User: The target is a UspA domain-containing protein from Burkholderiaceae: MTTLSHMLLLYDGTAESQAALSRCKQLSLALKAHVDVVSVVDPDSANANCAGMLSELAYAYLEELGRRTLSTAVDELIQHGVTAHGYLSVGCKADAIFRHAVSSPPDIVVIGHRLQRGLARWWRERPVHVDLADRLRGSTIVTVTLPDA
The starting design is a 74-residue minibinder: DEDYEVIAIHNRENDKSIILELDLEEDDDDDDDVRRIRIYADDNKVRAFFKPPSGSEPFRLLARLARLLLSRSQ

Modelled complex:
């Protein structure tokens, strides 16, 4: 029985992740699939962005921002009739996504990407996180790419 | 003309890919106006030029391609 019933969406509120959300919504409706929406707060990024602030306050702020971003995506999916649950993780993106995928393996992973400068042939040199792609065996990866702004 | 989206579907089990280029219309009231879809596959270049009917047809195509990629029979 070939059932595509579980999707994982990486969402961080960027324009490319919003495009990924839109296509994930359409796919999930067509497949009648459940969507796990994952957002990641990176503590190292928090420290770099909040020089001069206490790290605890920077983490709390970024965690709250991440939770609001996550809720926006989940609410949009639910509003359109998609079964969805949100998960906020702390750490680097690849590790957090892999841990979630191991505990709740998806059939399809949807990722947003923005084409980088340099005119690389994106389909052959697709910059999906190599560590993530190598670690998600048995899943289909859907990358939604926006042009360079 | 500058508004486009590329969707790459990669099956990790057999390392096959399908790439869809969606050429989107600008400044339209409709939710998802797709002017043209180009389709590429790993082992062959396959191109299809069509203006999909209004509505959700491009997304049904996307779902069908995903199912085909995952429903291996080789």
């Amino acid at each position: 029985m070939t059932t595509l019933s579980h999707m994982l969406l990486l969402y961080d509120g960027t324009a490319e992740s919003q495009a990924a959300l839109s296509r994930c919504k359409q796919l999930s409706l067509a497949l009648k699939a459940h969507v796990d929406v994952v957002s990641v707060v990176d503590p190292d990024s928090a420290n770099a962005n909040c020089a001069g602030m206490l790290s605890e306050l920077a983490y709390a702020y970024l965690e709250e921002l991440g939770r609001r971003t996550l809720s926006t995506a989940v609410d949009e999916l639910i509003q359109h009739g998609v079964t969805a649950h949100g998960y906020l993780s702390v750490g680097c993106k690849a590790d957090a996504i892999f841990r979630h995928a191991v505990s709740s393996p998806p059939d399809i992973v949807v990722i947003g990407h923005r084409l980088q400068r340099g005119l690389a042939r994106w389909w052959r040199e697709r910059p999906v996180h190599v560590d993530l792609a190598d670690r998600l065996r048995g899943s289909t990866i859907v990358t939604v790419t926006l042009p360079d702004a | 003309d500058e508004d486009y989206e590329v969707i790459a579907i990669h099956n990790r089990e057999n390392d096959k890919s399908i790439i869809l280029e969606l050429d989107l219309e600008e400044d339209d009231d409709d939710d998802d106006d797709v002017r043209r879809i180009r389709i590429y596959a790993d082992d062959n270049k396959v191109r299809a030029f069509f203006k999909p009917p209004s509505g959700s047809e491009p997304f049904r195509l996307l779902a069908r391609l995903a199912r085909l990629l995952l429903s291996r029979s080789q």
Where do they meet?

Reply: The binder's first strand pairs with the target's strand from Thr140 to Leu146, flanked by target helices bearing Arg23, Gln26, Trp122 and His129. Every structure and binding outcome here is computed, and none is measured.

User: If H10L+E13R were built, would it beat the starting design?

Reply: Probably not; it is predicted to fall short. Binder His10 makes a backbone hydrogen bond with target Ile141, while loop residue Glu13 has no lasting contact. The variant has no reliable placement, so neither swap can be singled out.

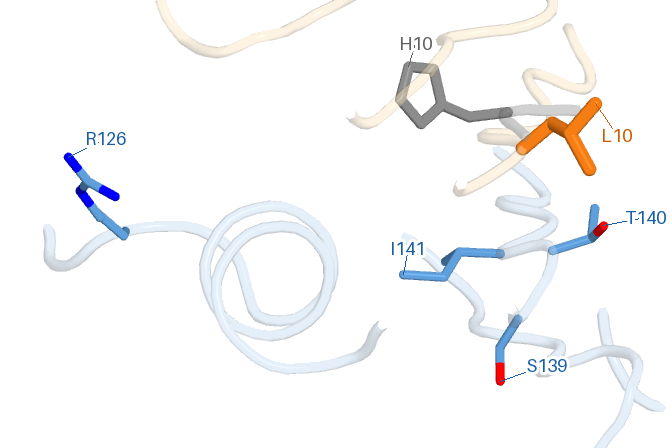
H10L near target Thr140 and Ile141, with the old side chain gray, the new one orange and target residues blue. These views use one predicted model apiece and draw its polar contacts as dashes; a bond that most other predictions lack is treated as absent in the text.

User: Is E5Q+R67I worth pursuing?

Reply: Yes, it is predicted to bind better and becomes the incumbent, the best design so far. On the binder's first strand, Glu5 forms a salt bridge with target Arg23 and touches Val144; Gln5 hydrogen-bonds to Arg23 and touches Leu146. On its helix, Ile67 meets target Leu4 and Leu27, where Arg67 had no steady partner. The binder shifts, bringing its Arg64 against target Ala30 and Leu31. Covering these nonpolar residues plausibly helps, though the swaps share the credit.

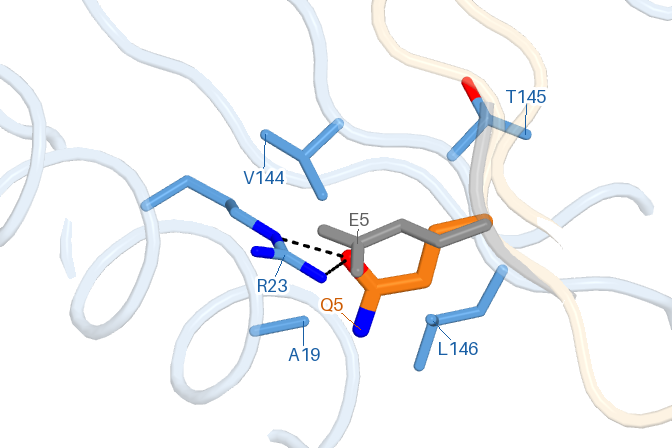
E5Q with target Arg23, Val144 and Leu146.

User: Does R12A impair binding?

Reply: No, predicted binding improves greatly, and this is the new incumbent. In the binder's loop, Arg12 lies against target Ala133 and Arg137, hydrogen-bonding to the Ala133 backbone. Ala12 still touches Ala133, keeps the backbone pairing with Ser139 and bonds through its backbone to Arg137. Binder His10 gains a hydrogen bond to target His129, Asp32 gains one to Gln26, and Tyr40 reaches Trp122. Removing a bulky positive group beside Arg137 may let the binder settle.

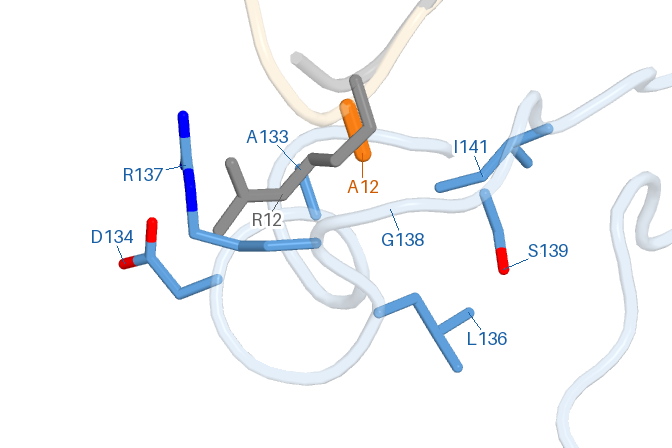
R12A with target Ala133, Arg137 and Ser139.

User: Does L22H tend to improve or spoil binding?

Reply: It tends to spoil it, badly, in the predictions. Leu22, on the binder's second strand, only grazes target Arg23, and the variant has no dependable pose. So faint a contact does not explain the loss; perhaps leucine supports the binder's own fold.

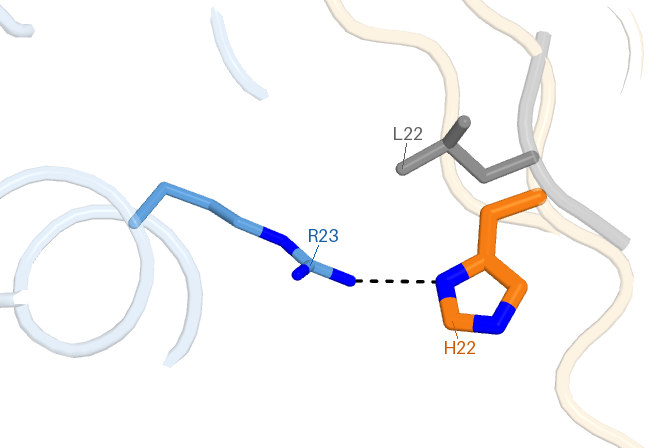
L22H with target Arg23.

User: Does A8T weaken the interaction?

Reply: No, the modelled interaction is essentially unaffected, and the incumbent stays. Alanine and threonine at this binder strand position make the same backbone hydrogen bond with target Thr143, which needs no particular side chain.

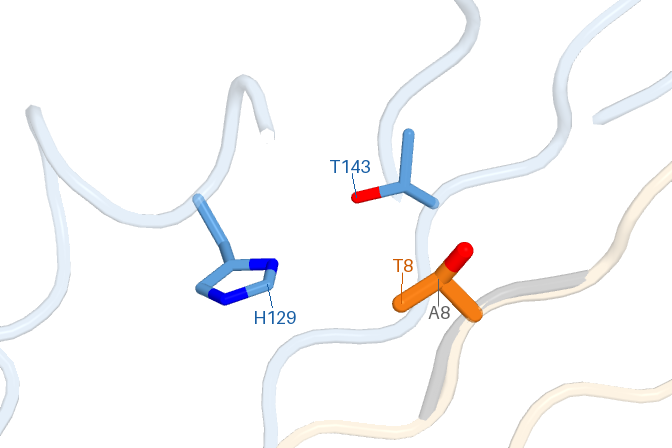
A8T with target His129 and Thr143.

User: Would H10L alone beat the incumbent?

Reply: Probably not; it is expected to fall far short. Binder His10 now rests against target His129 and hydrogen-bonds to it, besides pairing with Ile141. Leucine offers neither a ring nor a polar group, which may be why no convincing pose emerges.

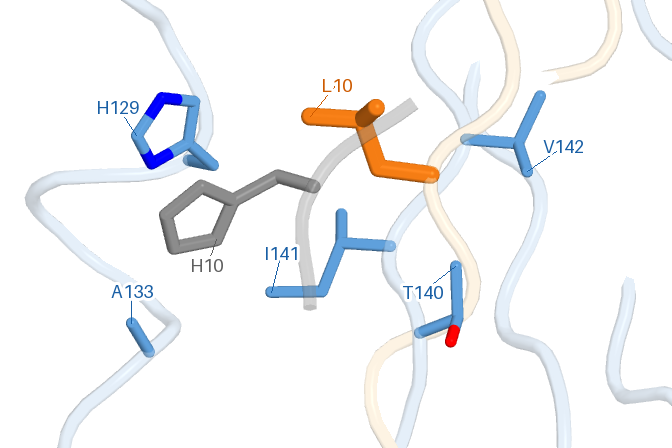
H10L, overlaid on the earlier design's pose, with target His129, Ala133 and Ile141.

User: Is Y4A+A8T worth pursuing?

Reply: No, it is predicted to bind worse. Tyr4, early in the binder's first strand, rests on target Pro147, whereas Ala4 only brushes Pro147 and Thr145. Thr8 keeps its backbone bond. Binder Gln5 gains target Val144, but Val6 loses Trp122 and His10 loses His129. Since A8T alone is neutral, losing the ring against proline is the likelier cause.

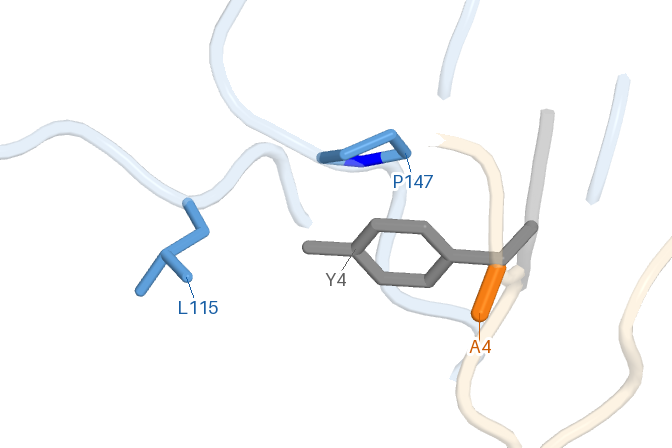
Y4A with target Leu115 and Pro147.

User: Does R60S+S71R impair binding?

Reply: No, it improves predicted binding and becomes the incumbent. Both swaps lie on the binder's helix. Ser60 touches target Gln26 as Arg60 did, while Arg71 reaches target Leu4, which Ser71 did not. Binder Glu57 also gains Gln26, and Ile67 gains Thr140. The helix may sit more snugly, but either swap could be responsible.

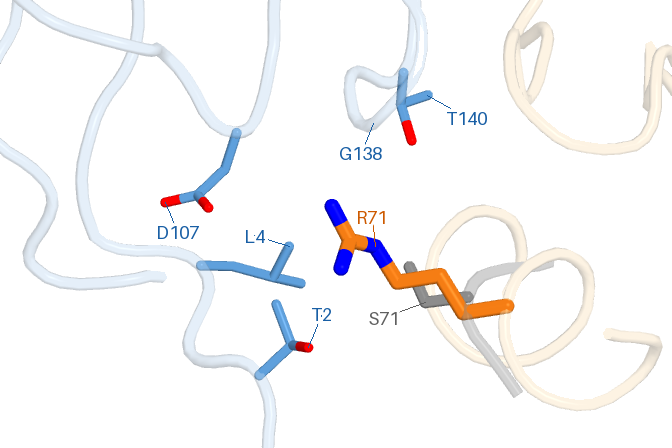
S71R with target Leu4, Asp107 and Thr140.

User: Does R71E improve or spoil binding?

Reply: It seems to do neither in the predictions, so Arg71 stays. Binder Glu71 only skims target Leu4, where arginine lies against it. Apparently neither the positive charge nor that closer contact is essential.

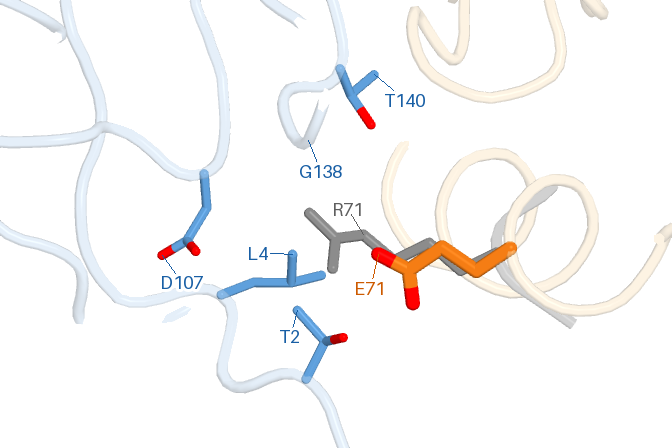
R71E with target Leu4 and Asp107.

User: Does H10Y weaken the interaction?

Reply: No, the computed interaction is about the same, and His10 stays. Binder Tyr10 gives up the hydrogen bond to target His129 but lies against His129, Ala133 and Ile141, keeping the backbone pairing. Binder Ala12 loses Ala133. The broader ring contact may make up for the missing bond.

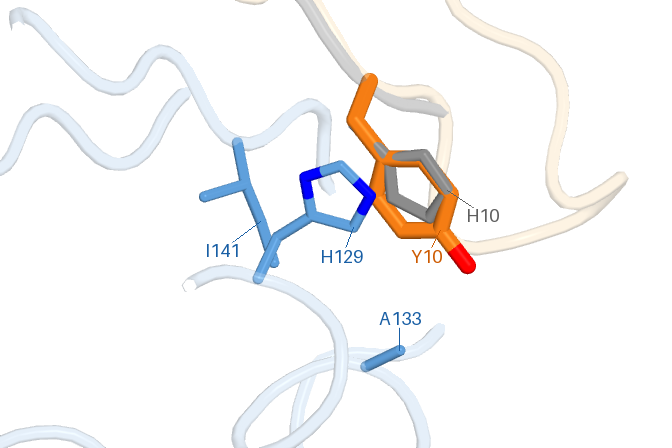
H10Y with target His129, Ala133 and Ile141.

User: Would H10L, made in the current incumbent, beat it?

Reply: Probably not; it is predicted to be far weaker. Binder His10's contacts with target His129 and Ile141 give way to an uncertain pose. With tyrosine tolerated, the likely need is a flat aromatic ring, which branched leucine cannot supply.

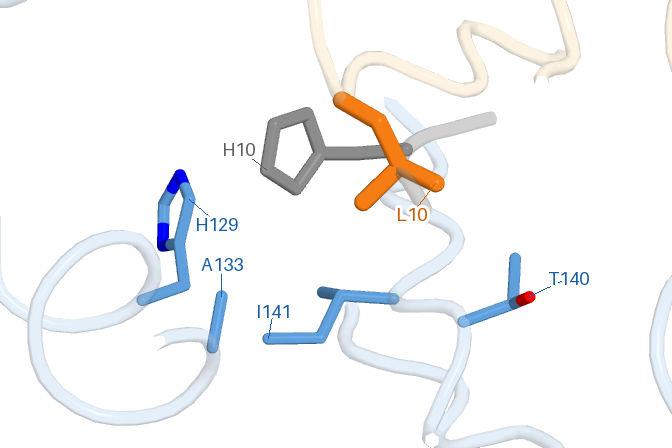
H10L with target His129, Thr140 and Ile141.

User: Is Y4A+V6T worth pursuing?

Reply: No, it is expected to bind worse. Binder Ala4 keeps little of tyrosine's contact with target Pro147. Thr6 retains valine's backbone bond to target Thr145 but loses Trp122, perhaps because a hydroxyl suits that ring less than a methyl. Binder Ala12 and Glu13 gain contacts with target Arg137, while His10 loses His129 and Glu13 loses Gly138. V6T's own share is unclear.

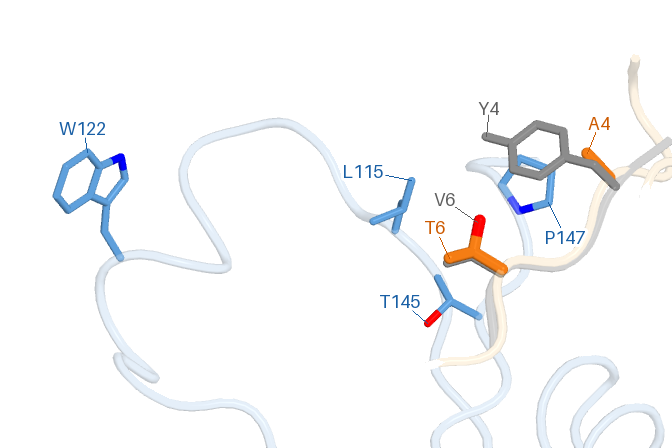
Y4A+V6T with target Trp122, Thr145 and Pro147.

User: Does E2P+H10L impair binding?

Reply: Yes, predicted binding is severely impaired. Glu2, near the binder's tip, has no lasting target contact, whereas His10 engages target His129. The variant cannot be placed reliably, just as with H10L alone, so E2P's effect is hidden.

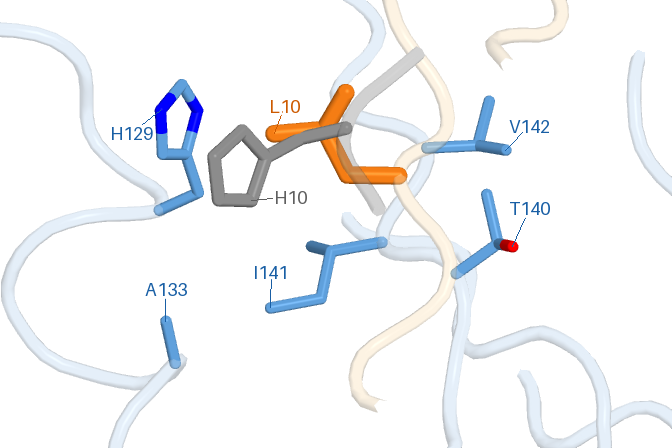
H10L, overlaid on the earlier design's pose, with target His129, Ile141 and Val142.

User: Does E2P+F59N improve or spoil binding?

Reply: It tends to spoil it, by a wide predicted margin. Binder position 2 stays clear of the target. On the binder's helix, Phe59 lies against target Arg23 and Gln26; Asn59 touches and hydrogen-bonds to Gln26 but loses Arg23. Binder Glu57 and Ser60 also lose Gln26, and Glu13 loses Gly138. The missing ring is the natural suspect, though proline may contribute.

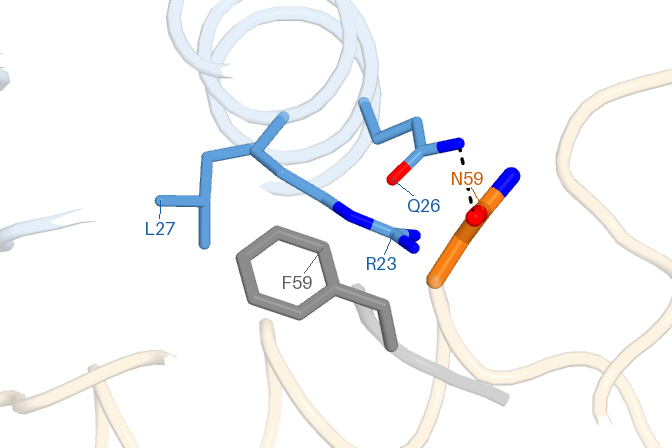
F59N with target Arg23, Gln26 and Leu27.

User: Does I7V+F59V weaken the interaction?

Reply: Yes, the modelled interaction weakens sharply. Binder Ile7, on the first strand, sits against target Arg23 and Val144, which the shorter Val7 only grazes. Val59 keeps Gln26 but loses Arg23. Binder Glu57 loses Gln26 too, and Ile67 loses Ile108. Both swaps remove bulk around Arg23, so the blame cannot be divided.

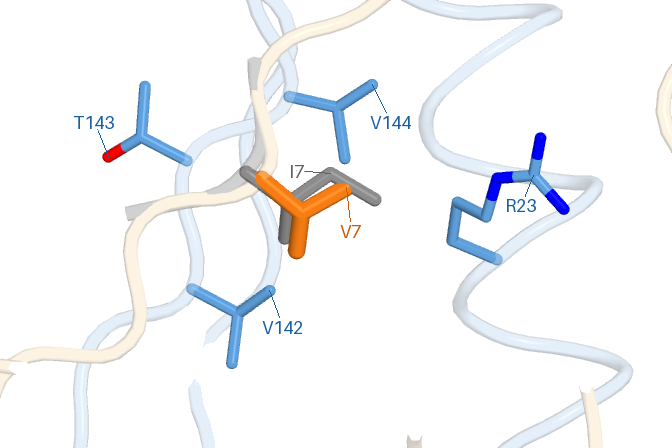
I7V with target Arg23, Val142 and Val144.

User: Would F59H beat the incumbent?

Reply: Probably not; it is predicted to fall far short. Binder His59 holds neither of phenylalanine's partners, target Arg23 and Gln26. The binder shifts, its Asp32 and Glu57 losing Gln26 and its Glu13 losing Gly138. A smaller, polar ring seems insufficient, and the asparagine and valine designs also fit a need for a large nonpolar one.

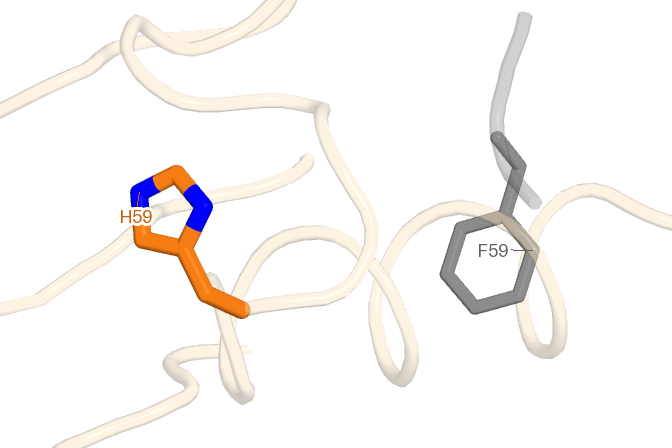
F59H, with the old binder overlaid on the new pose and no target residue near enough to draw.

User: Which design is best overall?

Reply: The one carrying E5Q+R12A+R60S+R67I+S71R, predicted to bind far better than the start, with a confidently modelled interface: DEDYQVIAIHNAENDKSIILELDLEEDDDDDDDVRRIRIYADDNKVRAFFKPPSGSEPFSLLARLAILLLRRSQ

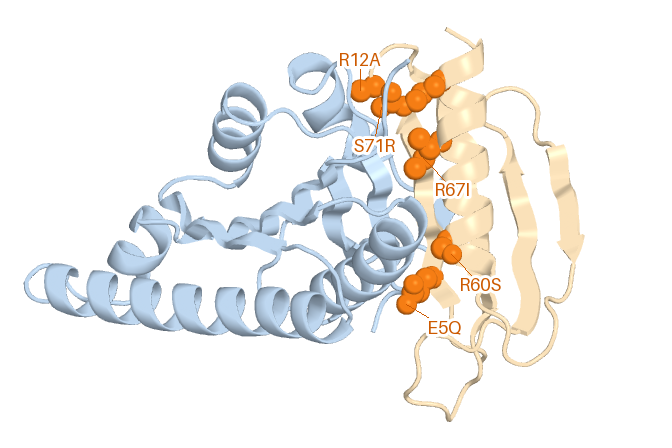
The final complex, with the target pale blue, the binder pale orange and side chains that differ from the start as orange spheres.

User: What does this target want from a binder?

Reply: The predictions favor a strand whose positions 6, 8 and 10 pair with target Thr145, Thr143 and Ile141, followed by a small alanine at 12 beside target Ala133. They favor histidine or tyrosine at 10 against target His129, phenylalanine at 59 against Arg23 and Gln26, and probably tyrosine at 4 against Pro147.

Support for binder Gln5, Val6, Ile7, Ser60 and Ile67 comes only from paired swaps, but it suggests keeping nonpolar side chains against target Trp122, Val144 and Leu4. Binder position 8 accepts alanine or threonine, and 71 accepts either charge. The predictions argue against leucine at 10, arginine at 12, histidine at 22, and smaller or more polar residues at 59.